Side-chain replacements in a minibinder against alanine dehydrogenase

The starting design is a 67-residue, three-helix minibinder modelled against alanine dehydrogenase.

Target sequence: MTVTLDAADVAALGPAAAVAAVREALAGGLDPDGGVPRTVVPLAHGQGLLMPSEYGGWYGVKVATVAPGNPARGLRRINATYLLHDSATLTLVALLDGVALTALRTPAVSVAACLDRLRALADRYGGLRLVVFGAGPQGEGHVAAVRAHVPVSEVTVVTRRGGPVPDWADRHLAVDGGEVAAAVRHAQVVVTATSAREPVVDGRLVSDEAVVLAVGSHEPDVREVDAALMGRATVLVESRETALREAGDVVLAIREGTLAPDSLVTLADPAGSPAVLPADRPLVVKTCGMGWQDLVVAVAVYRGRGENGGEAGLS

Starting binder sequence: MAFFERNPELWEEFLRLIRRVREEKDRSPDGDSPESREARRAFVDFVNYMSDQGIYVNPNIFFSLFG

The predicted pose of the binder on its target:
Amino acid sequence: MTVTLDAADVAALGPAAAVAAVREALAGGLDPDGGVPRTVVPLAHGQGLLMPSEYGGWYGVKVATVAPGNPARGLRRINATYLLHDSATLTLVALLDGVALTALRTPAVSVAACLDRLRALADRYGGLRLVVFGAGPQGEGHVAAVRAHVPVSEVTVVTRRGGPVPDWADRHLAVDGGEVAAAVRHAQVVVTATSAREPVVDGRLVSDEAVVLAVGSHEPDVREVDAALMGRATVLVESRETALREAGDVVLAIREGTLAPDSLVTLADPAGSPAVLPADRPLVVKTCGMGWQDLVVAVAVYRGRGENGGEAGLS
Amino acid sequence: MAFFERNPELWEEFLRLIRRVREEKDRSPDGDSPESREARRAFVDFVNYMSDQGIYVNPNIFFSLFG
Repeated sequence: MTVTLDAADVAALGPAAAVAAVREALAGGLDPDGGVPRTVVPLAHGQGLLMPSEYGGWYGVKVATVAPGNPARGLRRINATYLLHDSATLTLVALLDGVALTALRTPAVSVAACLDRLRALADRYGGLRLVVFGAGPQGEGHVAAVRAHVPVSEVTVVTRRGGPVPDWADRHLAVDGGEVAAAVRHAQVVVTATSAREPVVDGRLVSDEAVVLAVGSHEPDVREVDAALMGRATVLVESRETALREAGDVVLAIREGTLAPDSLVTLADPAGSPAVLPADRPLVVKTCGMGWQDLVVAVAVYRGRGENGGEAGLS
Repeated sequence: MAFFERNPELWEEFLRLIRRVREEKDRSPDGDSPESREARRAFVDFVNYMSDQGIYVNPNIFFSLFG
């Protein structure tokens, strides 16, 4: 019998187990470029998106919709359900809340990519200072994912206008405020999780030891981080081909001449291991999201339902 | 990128369509006008053309552009 895992069930996996699932898949030889075809379906009031992936005895598909008119009705613009199937029989075993799944796996990939570096920084500093551009779910989720793995001593969130301090941060600055430069200089971790089209941070301010988690841009000609940062950093991406097509932080830095395409390191590349990356320059982890990430975290959520005494979830 | 390296005019069309979607979204008070719907349709048609060539654009671009 098919189980249904709502947003709370998905979130209950927690960021530590989500990071572990991502790292296990990569260690097991997952090929980030080995995907299945994707489909965009035109609809009367928006688009349908079918985002399949297959790995490790599992097949899954995120079924998502984008309805631009929904906010005027007080409804969410984006909705998603994740369908999880046994790959050998192709039988459906679970339905998962797709928005919650995306919220969980995105920070998990970021942290998985740099976990050894974060631990080394925490050993040195005792507790990390984070600067987070963007106060939405991805900003919050990245703070939670870092906190699950290393001590965090201070979280500064930065938005265009500033605002109330959210309960997951210590202060909230406006992007043009005078305190932002000092916060960035002192940060061990900078997260950019914005809808910005132009850089939100002066890359020259970023410490040589810092890790930058850039998750906002999904378009080849908009970016969150500048070419100066990309030119002095080690740049780690999910997949070279995908990044060179769609990651504006990468594409624009290459066009401006500060970053060479063959200098990119990937999550699956043995040379991309944090243990072998230079520690004397920033590490930029640029992600756009990939279907395999949804799949491996969805499998972890599904497997974890039995361990939490979930007879209600074991159908 | 090898596809776009061999077909630089298609890379420029890809960028042009993305910019058109963004431009029409910015002009619309709700992000939803006849012009923005046509821009999105043209982009979807191009992405489906790329899929017919075996080139699969990351769907998250749709969340960014259309959301």

The binder's first helix lays Trp11, Leu15 and Ile18 against target Pro220, while its Arg19, Arg22 and Asp26 form salt bridges among target Asp221, Glu219 and Arg197. A loop carrying binder Tyr56 and Asn58 runs past target Arg245 and Glu246. It leads into a short third helix, whose Phe63 rests on a hydrophobic patch formed by target Leu49, Met51, Ala64, Val66 and Ile78.

All structures and binding effects described here are computed and await experimental testing. Each round makes replacements in the parent sequence, meaning the best design so far, and is compared with it.

In round 1, W11F/F66L yields a binder predicted to grip the target far less firmly than the parent sequence, which is kept. In the parent, binder Trp11 touches target Pro220, Arg245 and Val251, and binder Phe66 touches target Gln47 and Val66. Both replacements shrink a hydrophobic side chain and may leave these surfaces poorly covered, but the variant cannot be placed reliably, so its contacts are unknown.

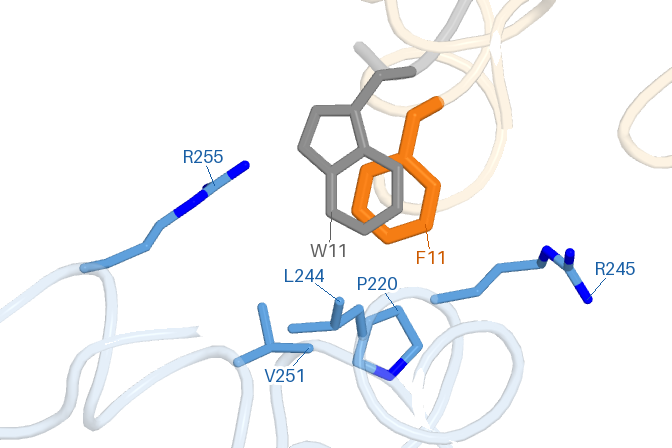
W11F near target Pro220, Arg245 and Val251, with the variant laid onto the earlier pose; in all close-ups the old side chain is gray, the new one orange and target residues blue. These views use one predicted model apiece and draw its polar contacts as dashes; only those that persist from model to model count as bonds in the text.

Round 2 makes Y56H/N58S: predicted binding improves, and both replacements are carried forward. Binder His56 keeps the tyrosine's contact with target Pro37 and its backbone hydrogen bond to Arg245, but leaves Arg38. Binder Ser58 gives up the asparagine's bond to the backbone of target Gly289, retains the backbone bond to Glu246, and adds a side-chain bond to that glutamate. A short hydroxyl donor plausibly suits the carboxylate, although the two effects cannot be separated.

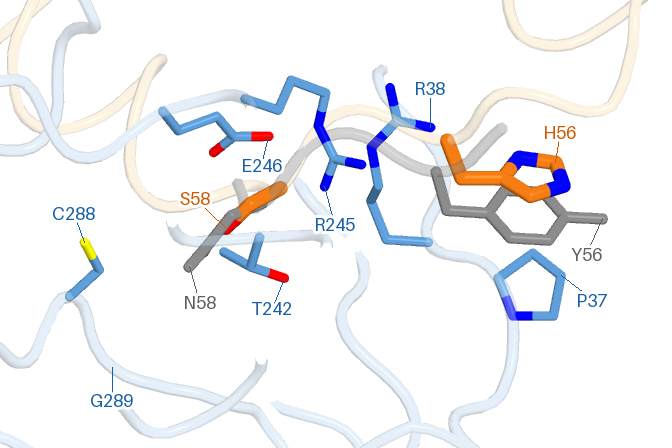
Y56H and N58S beside target Pro37, Arg38, Arg245, Glu246 and Gly289.

Should the binder carry P59D/F62L, as in round 3, its affinity is expected to rise, and this variant becomes the parent sequence. Binder Pro59 only rests against target Arg38 and Met51, whereas Asp59 forms salt bridges with target Arg38, Lys62 and Arg105. Aspartate also has the backbone NH that proline lacks, and a backbone hydrogen bond to target Gly289 appears. The basic cluster probably outweighs repulsion from nearby target Asp294. Binder Leu62 keeps the phenylalanine's contact with target Val40 but loses Leu49 in this model.

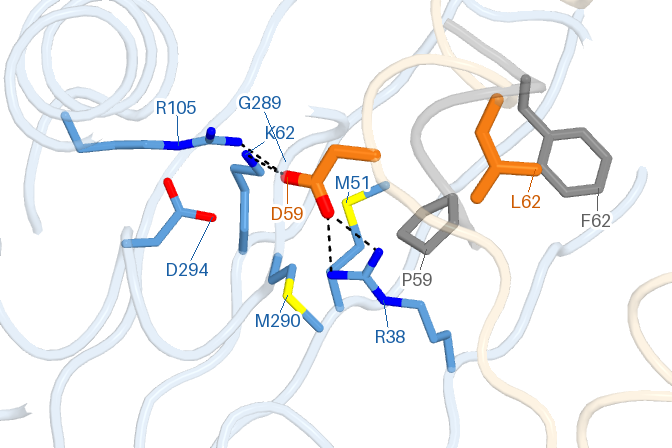
P59D and F62L with target Arg38, Lys62, Arg105, Gly289 and Asp294.

With M1Q/S64F included in round 4, the binder is predicted to underperform the parent sequence, and the pair is dropped. Binder Gln1 still touches target Leu244 but loses the methionine's contact with Arg245 and its backbone bond to Glu241. Binder Phe64 stays against target His218 but has no hydroxyl to bond with Glu219 as serine does, and binder Ile61 also loses that glutamate. Either set of losses could account for the decline.

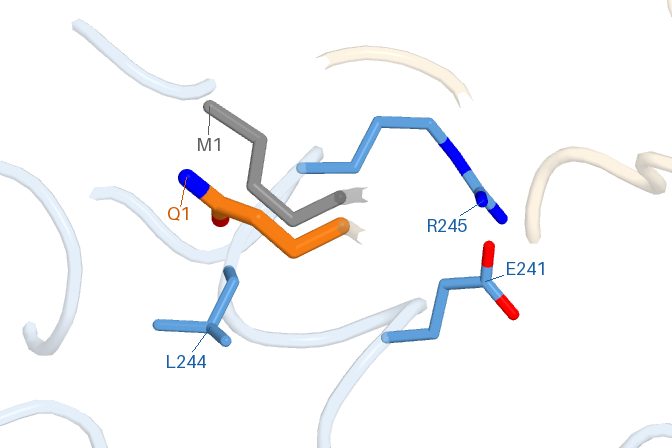
M1Q beside target Glu241, Leu244 and Arg245.

In round 5, F14Y/D59P gives a binder with a much weaker predicted hold, and the parent sequence stands. Binder Tyr14 lies against target Arg245 as phenylalanine does and adds a hydrogen bond to its backbone. Binder Pro59 returns to nonpolar contact with target Arg38 and Met51, forfeiting the salt bridges and the backbone bond to Gly289. Leaving the basic cluster without its acidic partner is the likelier cause.

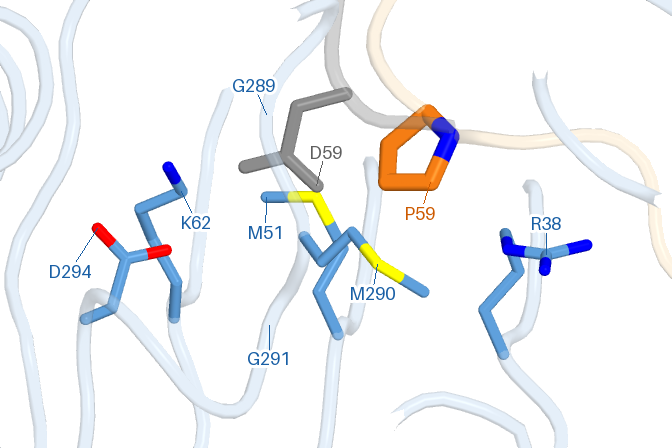
D59P among target Arg38, Met51, Lys62 and Gly289.

Round 6 makes L15G/D30E: computed binding deteriorates, and neither replacement is kept. Binder Glu30 preserves the aspartate's backbone bond to target Gly69. Binder Gly15, however, has no side chain to cover target Pro220 as leucine does, and glycine also tends to destabilize helices. Binder Ile61 and Ser64 lose interactions with target Glu219 as well, suggesting that the disturbance spreads.

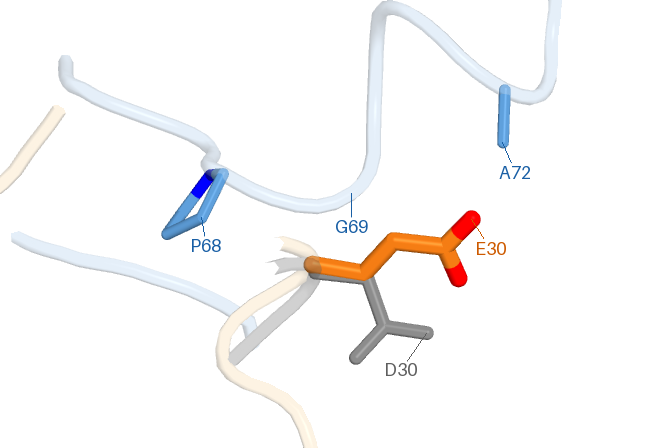
D30E beside target Pro68, Gly69 and Ala72.

If the binder carries I55L/S58N, as in round 7, its predicted affinity falls sharply, so the parent sequence is retained. Binder Ile55 lies against target Arg245, while Leu55 only grazes Glu241. Binder Asn58 reaches the backbone of target Gly289 but lacks the serine's side-chain bonds to Glu246 and to the Cys288 backbone, the latter present since round 3. Binder Asp59 and Asn60 also lose their backbone bonds to target Gly289 and Cys288, so the longer side chain may push the loop out of register.

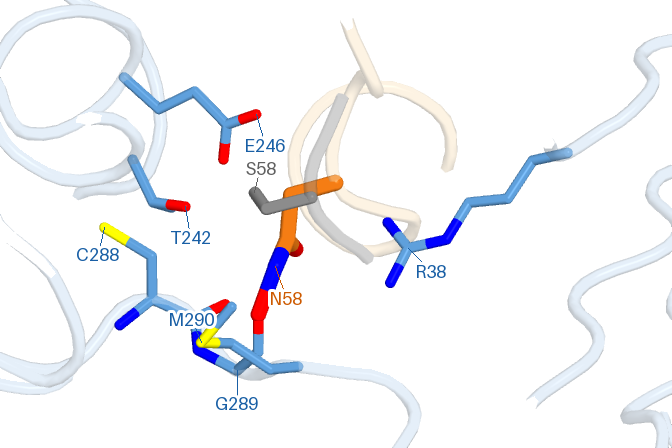
S58N with target Glu246, Cys288 and Gly289.

With F4I/F14Y in round 8, the binder is expected to fall short of the parent sequence, which again stands. Binder Phe4 rests on target Arg245, whereas Ile4 merely brushes Leu244, and binder Met1 loses its contacts with target Glu241 and Leu244. Binder Tyr14 keeps the existing contact with Arg245, here without a hydrogen bond. The loosened N-terminus is a plausible cause, though the tyrosine may contribute.

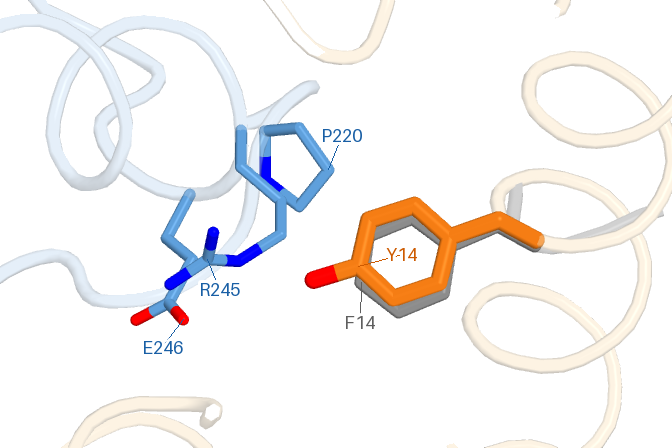
F14Y near target Pro220, Arg245 and Glu246.

In round 9, F14N/F66L yields a binder predicted to grip the target more firmly, and it becomes the parent sequence. Binder Asn14 scarcely reaches target Arg245, on which phenylalanine rests. Binder Leu66 keeps target Gln47 but gives up the aromatic ring's contacts with Val40, Leu49 and Val66. These losses do not explain the gain, which may reflect resettling elsewhere: binder Val44 now meets target Pro42, and binder His56 trades contact with target Pro37 for a hydrogen bond to Arg38. Since Leu66 is tolerated here, W11F becomes the main suspect in round 1, although the backgrounds differ.

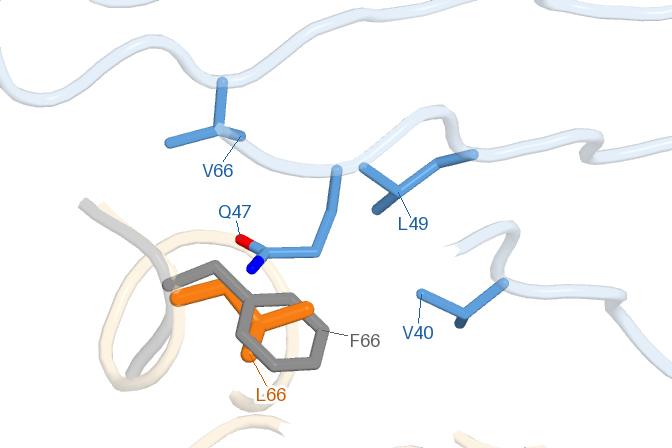
F66L beside target Val40, Gln47, Leu49 and Val66.

Round 10 makes N14F/N48H: modelled binding deteriorates greatly, and the variant is discarded. The restored binder Phe14 finds no lasting contact. Binder Asn48 bonds to the backbone of target Val40, but His48 lies against Pro220, on another part of the site. Binder Val44, Ser51 and His56 also lose interactions with target Pro42 or Arg38. This suggests a shifted pose, perhaps because the bulkier ring cannot reproduce the amide's hydrogen bond.

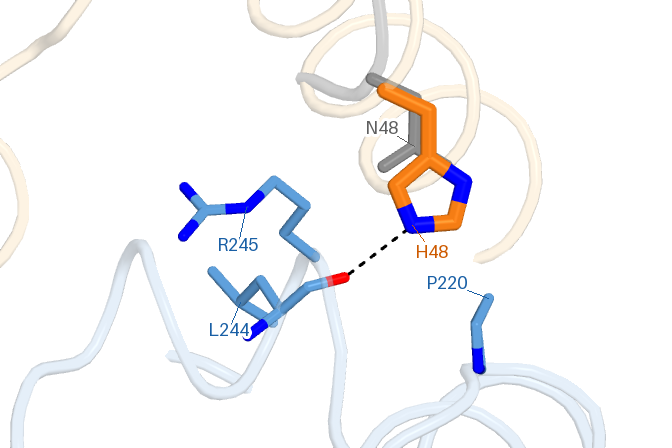
N48H near target Pro220, Leu244 and Arg245, with the old binder laid onto the new pose.

Should the binder carry H56Y/D59P, as in round 11, its affinity is predicted to fall, and the parent sequence is unchanged. Binder Tyr56 keeps target Met290 and the backbone bond to Arg245, but exchanges the histidine's interactions with Gly35, Val36 and Arg38 for a bond to the Gly291 backbone. Binder Pro59 still touches target Gly289 but again loses the salt bridges and backbone bond. Both replacements release target Arg38, which may underlie the decline.

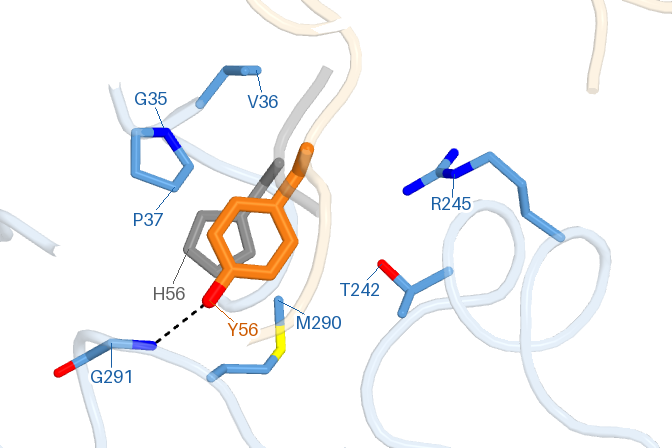
H56Y with target Gly35, Val36, Arg245, Met290 and Gly291.

With A2L/D59V in round 12, the binder is expected to lag far behind the parent sequence, and the pair is dropped. Binder Ala2 only skims target Glu241, and Leu2 makes no persistent contact. Binder Val59 leaves the basic cluster and target Gly289 for hydrophobic Val40 and Leu49. Valine has a backbone NH yet does not rescue the position, which suggests that the carboxylate itself matters.

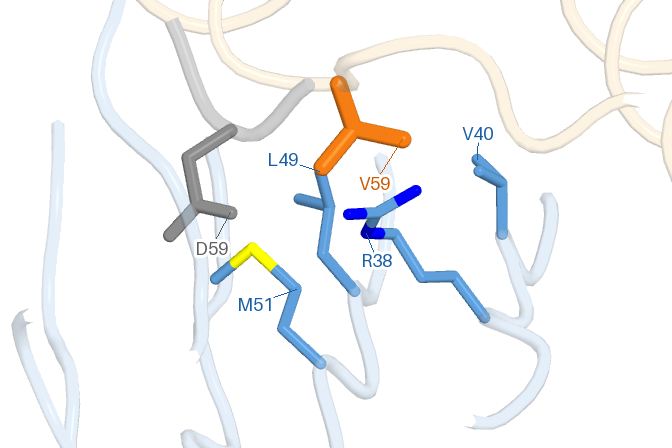
D59V near target Arg38, Val40, Leu49 and Met51, with the old binder laid onto the new pose.

In round 13, V44I/S58Y produces a far weaker predicted grip, leaving the parent sequence in place. Binder Ile44 keeps the valine's contacts with target Val40 and Pro42 and adds Gln47. Binder Tyr58 holds the backbone bond to target Glu246 but loses the serine's side-chain bonds to Glu246 and Cys288, while binder His56 parts from target Arg38. The ring probably carries its hydroxyl too far out for this confined spot.

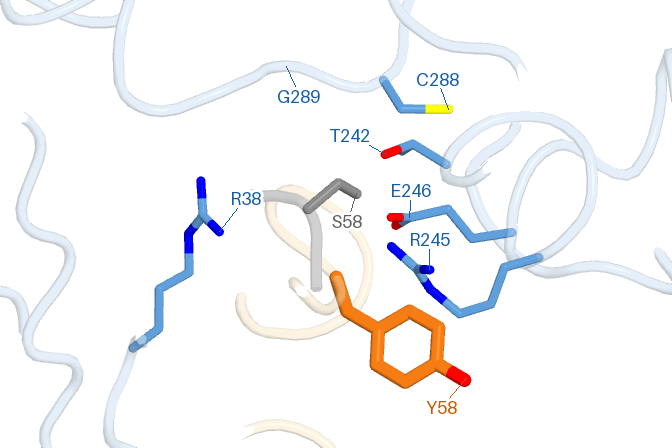
S58Y among target Arg38, Arg245, Glu246 and Cys288.

Round 14 makes S58A/L65R: predicted binding deteriorates severely, and neither replacement is adopted. No dependable pose emerges, so the explanation rests on the parent's contacts. Binder Ala58 lacks the hydroxyl that links target Glu246 and Cys288, and binder Arg65 puts a long, charged side chain where leucine lies against target Glu219. The result fits a need for serine at position 58, but the arginine may share responsibility.

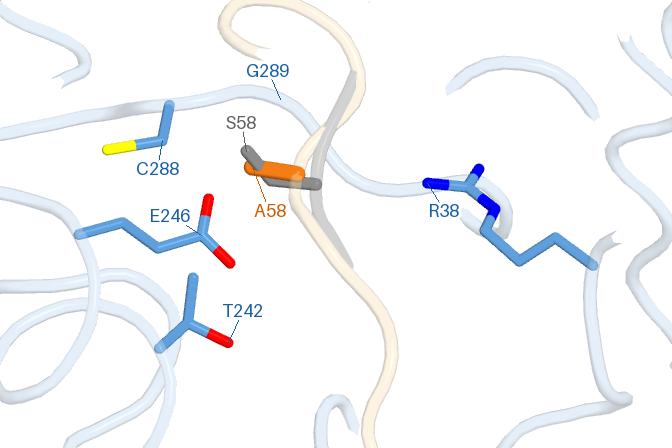
S58A beside target Glu246, Cys288 and Gly289.

The best design overall comes from round 9 and carries F14N/Y56H/N58S/P59D/F62L/F66L. Its interface is modelled with confidence, and it is predicted to bind far better than the starting design.

Final binder sequence: MAFFERNPELWEENLRLIRRVREEKDRSPDGDSPESREARRAFVDFVNYMSDQGIHVSDNILFSLLG

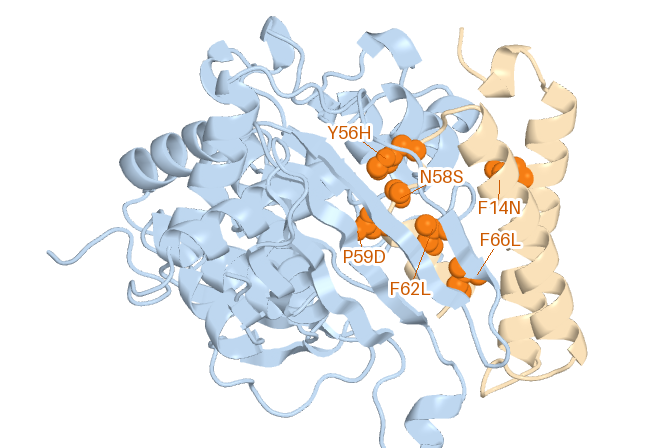
The whole final complex, with the target pale blue, the binder pale orange and side chains that differ from the start as orange spheres.

Because replacements are made in pairs, individual preferences remain inferences. The predictions most consistently favor aspartate at binder position 59, facing target Arg38, Lys62 and Arg105, and a small hydroxyl at 58, bridging target Glu246 and the Cys288 backbone. They also favor histidine at binder position 56 beside target Arg38, and the hydrogen bonds from binder Asn48 to the target Val40 backbone and from binder Ser64 to target Glu219.

Around this polar core, the favored models keep binder Trp11, Leu15 and Ile18 on target Pro220, and binder Phe4 and Ile55 on target Arg245. Binder Phe63 on the hydrophobic patch and the first helix's salt bridges persist but are never varied. Leucine suffices at binder positions 62 and 66, and position 14 needs no aromatic ring. The predictions argue against proline or valine at 59, larger or hydroxyl-free residues at 58, bulky rings at 48 or 64, and trimming the hydrophobic side chains that cover target Pro220 and that binder positions 4 and 11 lay on Arg245.